# Substitutions in a minibinder against a Halomonas DUF4142 domain-containing protein

Target sequence: MSLVAGAALASYDREAVQATLRALHQHQAELSALAEERLERDAVVELANTLERDHAVLDAWLVETDVDTPAADSHPPLGDRDAYVALQEREGDAFETAYLAYQENLLRAAIDYLERQRPEAVEELTEFDNHLRVTRESLRKNLALVESLR

Starting binder: MKFGRSREDYEKLIEKLEEKAEKEKSPEAEEVVEILEEIKENPEPIDGDFFMKNPDYSDLLIVLYELSRDDPELRKAVNDFLR

Computed backbone of the complex, before any changes:
């Protein structure tokens, strides 16, 4: 009971979450560059373009809400490093299959991460809290698109 | 999560979007207004379940943010709508 009032006001570390999301969006830009070179099927190319656009918009919004958080240079904060290394070595149909699986796992990890932060648990929602809620729903949309193409 | 809890919340956001659509000739703002007008007639929480049931509206939140990016009055209206 005592944790409800206090924990609700401090349910997550905004700076840590912002840094993680910045890294995620930057990683999606890296994935988009790789995908642009190697994807062949129009539907999957359109998916990659959608992911690139969504994450670029979310990153720009995130930067505008807090300018103190550094741009992350980590690889990948929520992804499987071995899977990403393997993905970079593939081409053609093998690349497409690995890319979709990689995106699915990355997006699931990101959604789970945001759900564990419990952004709706705060007493008064700020613009940053709204950003986290929008990001989570946008990632769920991204995941649904990826799943539709596997 | 709850977005757009009342008819008045929708009307306030739509008013600002119509101003932007007219002032800047924004097709994106016009499209969002049409979507919000339809939702306003039968409001429901705009969350992941909503988008699963209504895939045609899947970009709604992203486009709302994008439109508000360089428009402080619209950004305030969007944030008020999202609360």
């Amino acid at each position: 009971m005592s944790l409800v009032a206090g924990a609700a006001l401090a349910s997550y570390d905004r700076e840590a979450v912002q840094a993680t999301l910045r890294a995620l969006h930057q990683h999606q830009a890296e994935l988009s560059a790789l995908a642009e070179e190697r994807l062949e099927r129009d539907a999957v190319v359109e998916l990659a373009n959608t992911l690139e656009r969504d994450h670029a918009v979310l990153d720009a919004w995130l930067v505008e809400t807090d300018v103190d958080t550094p741009a992350a240079d980590s690889h990948p904060p929520l992804g499987d490093r071995d899977a990403y290394v393997a993905l970079q070595e593939r081409e053609g149909d093998a690349f497409e299959t690995a890319y979709l699986a990689y995106q699915e796992n990355l997006l699931r990890a990101a959604i789970d991460y945001l759900e564990r932060q419990r952004p709706e648990a705060v007493e008064e929602l700020t613009e940053f809290d709204n950003h986290l809620r929008v990001t989570r729903e946008s990632l769920r949309k991204n995941l649904a698109l990826v799943e539709s193409l596997r | 999560m709850k977005f757009g809890r009342s008819r008045e919340d929708y009307e306030k956001l739509i008013e600002k979007l119509e101003e932007k659509a007219e002032k800047e000739k924004s097709p994106e703002a016009e499209e969002v207004v049409e979507i919000l007008e339809e939702i306003k007639e039968n409001p429901e929480p705009i969350d992941g379940d909503f988008f699963m049931k209504n895939p045609d509206y899947s970009d709604l939140l992203i486009v709302l943010y994008e439109l508000s990016r360089d428009d402080p009055e619209l950004r305030k209206a969007v944030n008020d709508f999202l609360r």

All structures and binding outcomes here are computed predictions, not measurements.

## K2A and D59M

How does the K2A/D59M mutant stack up against the template, the best design so far, on predicted binding?

It falls behind, so the starting binder remains the template. Position 2 only grazes target R133 either way. In binder helix 4, D59 forms salt bridges with target R53 and K141, whereas uncharged methionine finds no lasting partner. The binder shifts, and its Y65 loses a hydrogen bond to target E64. The missing charge is the likelier cause, though the substitutions are not separated.

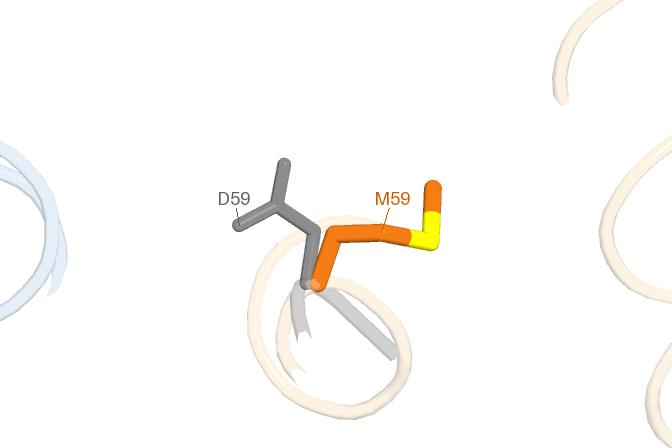
D59M, with the old binder overlaid on the new pose, the old side chain gray and the new orange; target residues, blue in close-ups, are too distant to appear. These views use one predicted model apiece and draw its polar contacts as dashes; the description keeps to bonds found in a majority of the models.

## L82R

Does L82R cost any predicted binding?

Yes, a great deal. In binder helix 5, L82 rests against target N130 and V134 and makes a backbone hydrogen bond with R133. With arginine, the binder cannot be placed reliably. A charged group probably suits this partly nonpolar site poorly.

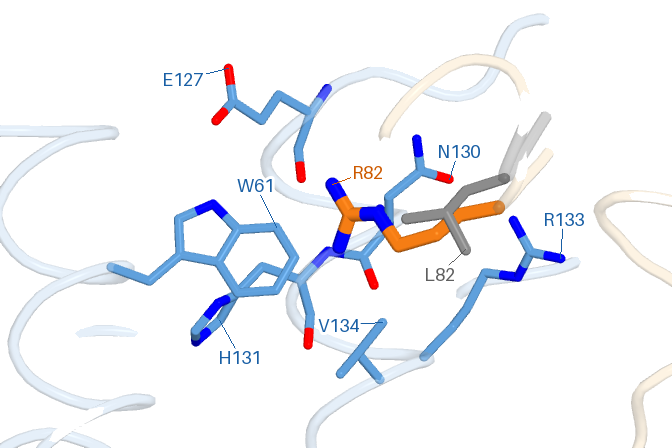
L82R, overlaid on the template's pose, near target N130, R133 and V134.

## F51E

How does F51E alter the modelled interaction with the target?

It diminishes it. F51, in binder helix 3, only brushes target E137, yet the mutant has no dependable docking position. Glutamate may repel E137, or losing the ring may unsettle the binder's fold.

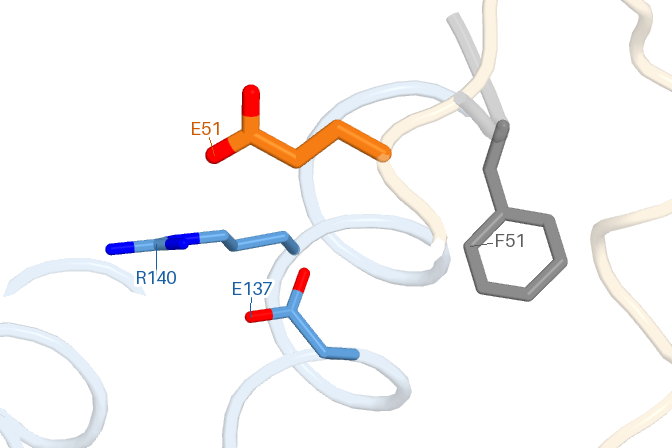
F51E, overlaid on the template's pose, near target E137 and R140.

## F3W

Is there any predicted binding benefit from F3W?

There is no real benefit or harm, and the template stays. In binder helix 1, F3 skims target R133 and V134, while the larger tryptophan settles against R133 and E137. Binder Y65, however, loses its hydrogen bonds to target W61 and E64, so gains and losses may cancel.

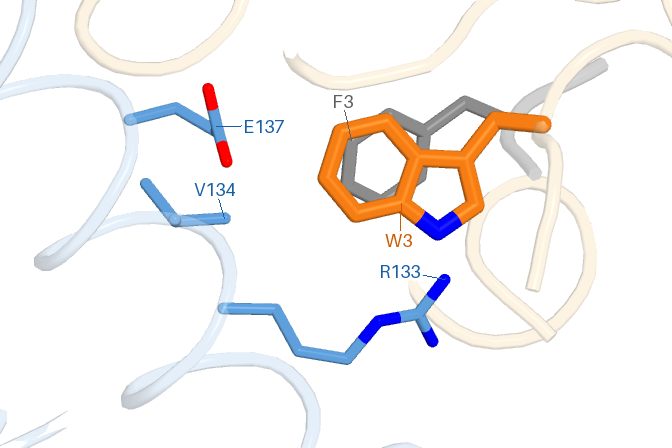
F3W beside target R133, V134 and E137.

## Y65I and R83Q

Do Y65I and R83Q leave the target bound more firmly in the prediction?

Yes, more firmly, and this mutant becomes the template. In binder helix 4, isoleucine gives up tyrosine's hydrogen bonds to target E64 and the W61 backbone but keeps the nonpolar contact with V57 and W61. At the binder's C terminus, a loosely engaged arginine becomes a glutamine that lies against target E124 and L125 and hydrogen-bonds to the L125 backbone. Either substitution could supply the gain.

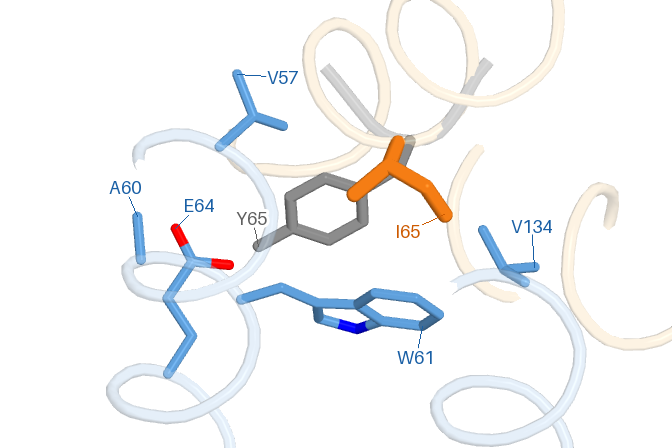
Y65I among target V57, W61 and E64.

## L61F and R75L

Would you regret ordering L61F with R75L, going by predicted binding?

Probably, as it gets worse. Binder position 61, in helix 4, meets target V134 with either side chain. In helix 5, R75 forms salt bridges with target E64 and E127, while leucine makes only glancing contact with W61 and E127. Leaving those acids without their positive partner plausibly hurts, though L61F may contribute.

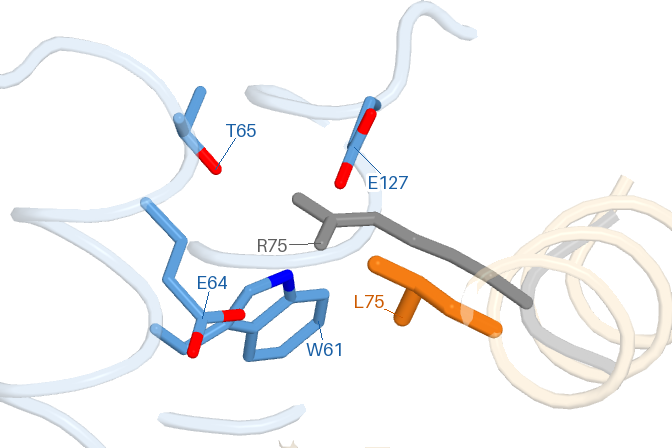
R75L near target W61, E64 and E127.

## E66Q

How does E66Q compare with the template on predicted binding?

It is roughly level and is not kept. Glutamate and glutamine both lean on target V57 from binder helix 4, suggesting that this contact does not need the negative charge.

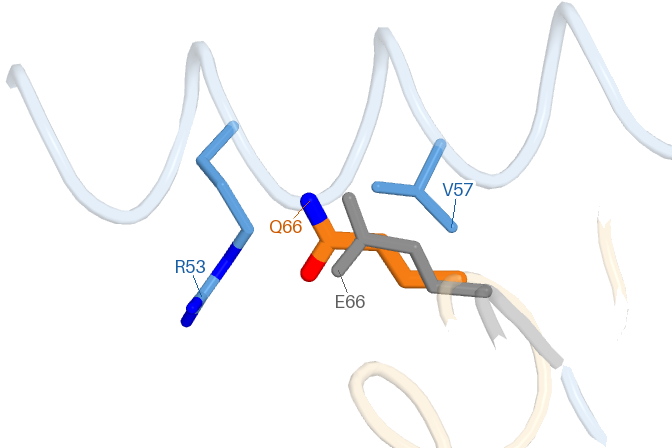
E66Q near target R53 and V57.

## D70G

Does D70G sacrifice any predicted binding?

No, it gains binding and joins the template. D70, in the loop after binder helix 4, has no persistent target contact, and glycine just brushes target E64. Farther away, binder D49 gains a salt bridge with target R133 and binder M52 meets R133 and V134, while binder M1 and G48 lose contacts. Removing an acid near E64 or freeing the loop might help, but the local contacts do not explain the gain.

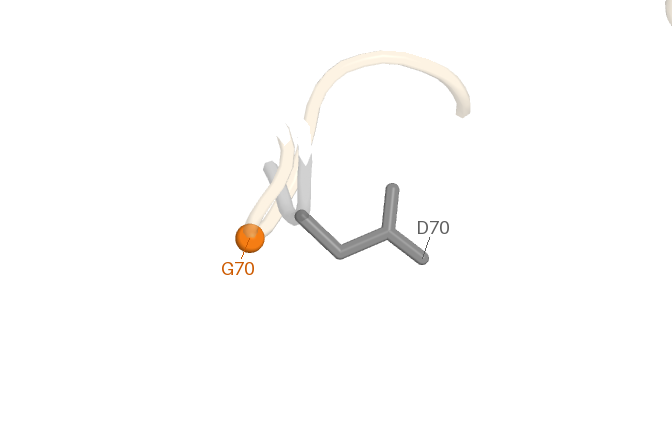
D70G, with no target residue near enough to draw.

## N79R

What does N79R do to the modelled interaction?

It greatly diminishes it. From binder helix 5, N79 hydrogen-bonds to target E127 and N130. Arginine replaces this network with a salt bridge to E127, and binder D49 and M52 lose their hold around target R133. The short amide appears to fit in a way that a long, charged side chain cannot.

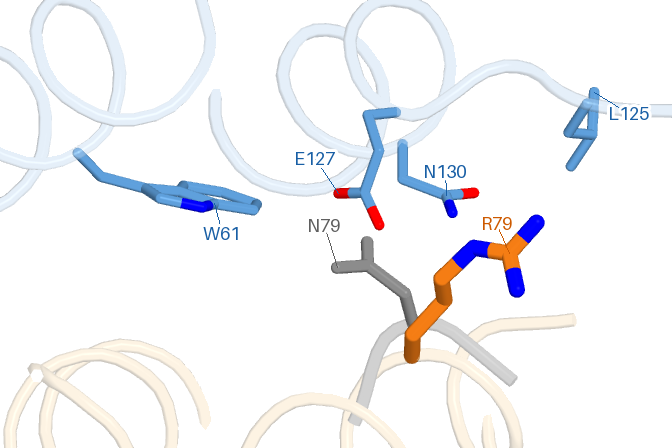
N79R near target L125, E127 and N130.

## L82E

Does L82E bring any predicted binding benefit?

None; it is a severe liability. The template's L82 sits against target N130, with a backbone hydrogen bond to R133. Glutamate, like arginine earlier, leaves the binder's placement uncertain. Since both charges fare badly, the site probably needs a nonpolar side chain.

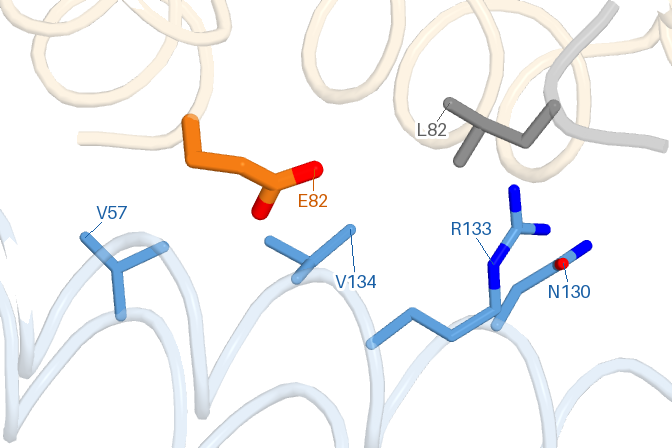
L82E, overlaid on the template's pose, near target N130, R133 and V134.

## L61F and N79Q

Is the target predicted to be held more firmly with L61F and N79Q?

No, less firmly. At binder position 61, phenylalanine reaches target V134 and E137, where leucine only grazes V134. Glutamine at 79 keeps a hydrogen bond to target N130 but loses the one to E127. The binder shifts, and its D49 parts from target R133. Extra length at 79 may again be harmful, but L61F is never tested alone and could share the blame.

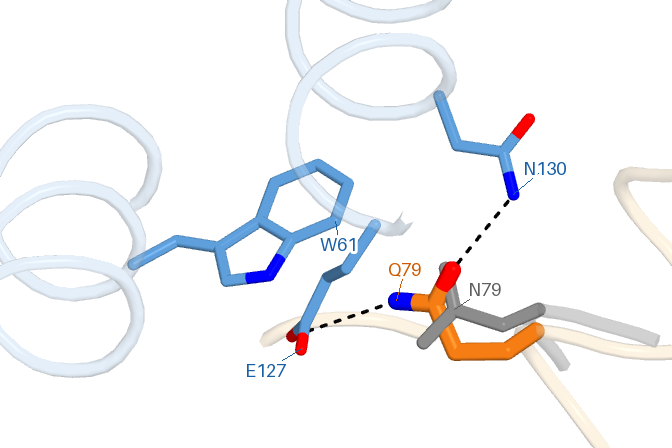
N79Q near target W61, E127 and N130.

## I65M and E66R

On predicted binding, is I65M with E66R an order you would regret?

Probably, since binding weakens. In binder helix 4, I65 covers target V57 and W61, whereas methionine trades V57 for V134. Position 66 still touches target V57 as arginine, and binder D49 and M52 lose their contacts around target R133. Branched isoleucine may fit better, or the added positive charge may be unwelcome.

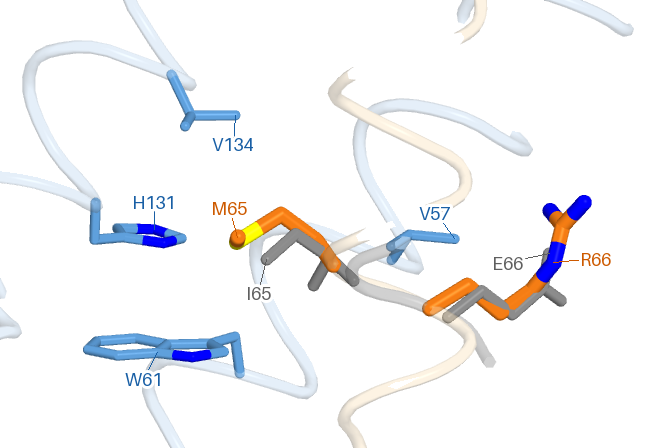
I65M and E66R near target V57, W61 and V134.

## V78M

Where does V78M stand against the template on predicted binding?

It comes out ahead and is carried forward. V78, in binder helix 5, makes no sustained target contact, but the longer methionine reaches target W61. Laying a flexible, nonpolar chain against that aromatic ring, with no reported loss elsewhere, probably accounts for the gain.

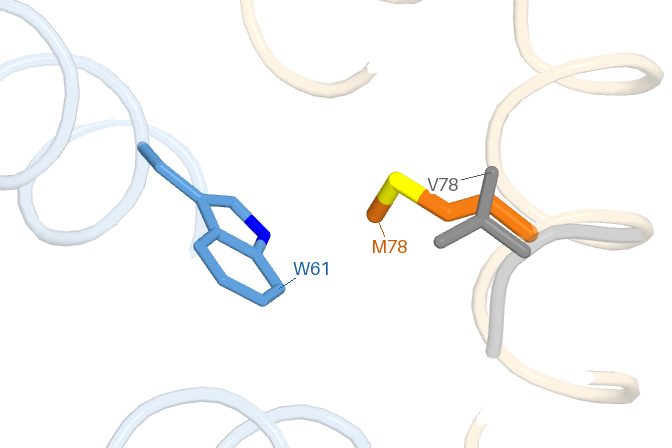
V78M beside target W61.

## D59H and L82Y

Do D59H and L82Y cost anything in predicted binding?

Yes, some binding is lost. Histidine at binder position 59 gives up the salt bridges to target R53 and K141. Tyrosine at 82 keeps leucine's contacts and adds target W61 and V134, but binder D49 and M52 disengage from target R133. The absent aspartate could explain the result, so tyrosine's own effect remains unknown.

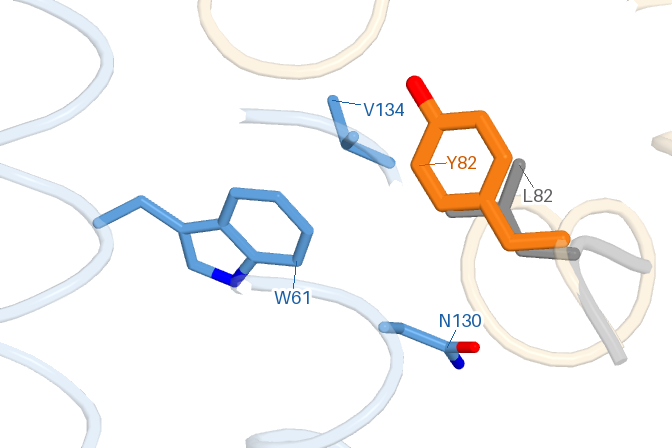
L82Y near target W61, N130 and V134.

## D59S

How does D59S change the modelled interaction?

It weakens it. Serine at binder position 59 only brushes target K141, and the salt bridges with R53 and K141 disappear. This single substitution agrees with the methionine and histidine mutants: the negative charge seems worth keeping, even with the target's acidic D54 nearby.

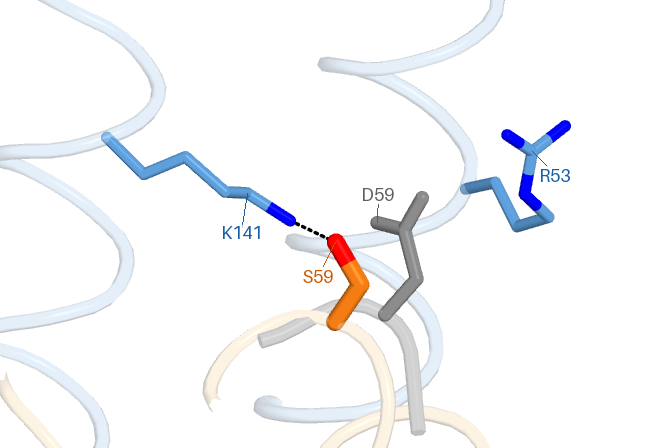
D59S near target R53 and K141.

## S58V and E66A

Is any binding benefit predicted from S58V and E66A?

Yes, and both enter the template. In binder helix 4, S58 skims target K141, while valine nestles against E137 and S138. Alanine at 66 retains the contact with target V57. Binder P55 and D59 gain close contact with target K141, although binder M52 leaves target V134. Valine's snugger fit is an attractive explanation, but alanine may also help.

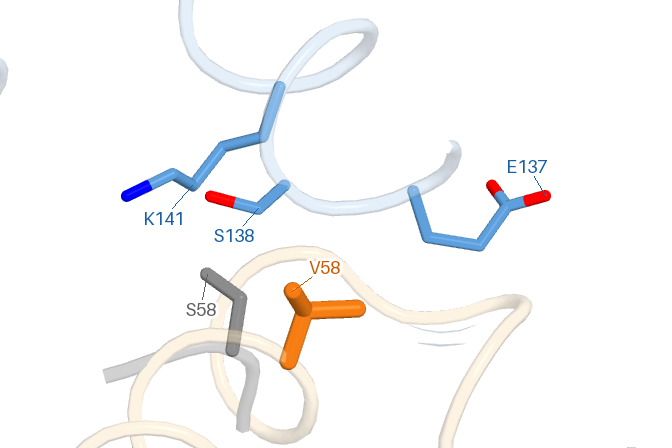
S58V near target E137, S138 and K141.

## E8K and L60N

Do E8K and L60N make for a firmer predicted hold on the target?

No, a looser one, so neither is kept. Binder positions 8, in helix 1, and 60, in helix 4, have no regular target contact before or after. Target K141 exchanges its contact with binder P55 for one with binder V58, which hardly explains the loss. A charge reversal or a polar replacement for leucine might disturb the binder's own fold.

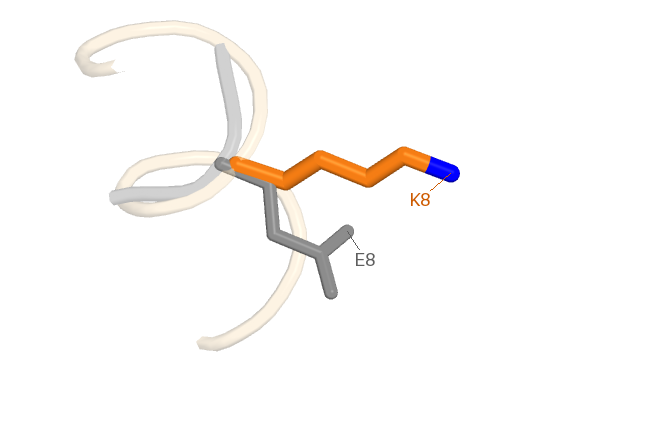
E8K, with no target residue close enough to show.

## The resulting binder

The best design carries S58V, Y65I, E66A, D70G, V78M and R83Q. It is predicted to bind far better than the starting binder, with a confidently modelled interface.

Final sequence: MKFGRSREDYEKLIEKLEEKAEKEKSPEAEEVVEILEEIKENPEPIDGDFFMKNPDYVDLLIVLIALSRGDPELRKAMNDFLQ

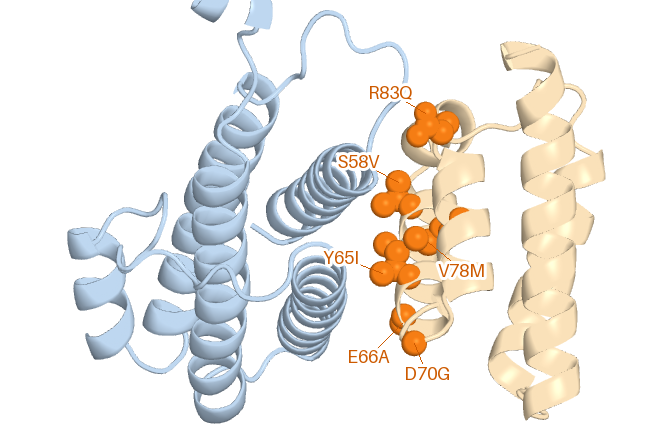
The final complex, with the target pale blue, the binder pale orange and the side chains that differ from the start as orange spheres.

## What this target wants from a binder

The predictions favor a nonpolar center supplied by binder helices 4 and 5. Binder I62, I65, A66 and M78 together cover target V57, L58 and W61, while binder V58 fits against target E137 and S138 and binder L82 against target N130. The methionine at 78 helps on its own, whereas the residues at 58, 65 and 66 are supported only in paired substitutions.

Around that center, they favor matched polar partners: an acid at binder 59 for target K141, an arginine at 75 for target E64 and E127, and a short amide at 79 for target E127 and N130. In the final model, binder D49 also pairs with target R133, binder R69 with target E64, and binder Q83 with the backbone of target L125. Glycine is preferred to aspartate at loop position 70.

The predictions argue most strongly against either charge at binder 82 and arginine at 79. They also discourage removing the acid at 59 or adding one at 51, and they caution that residues away from the interface are not necessarily free to change.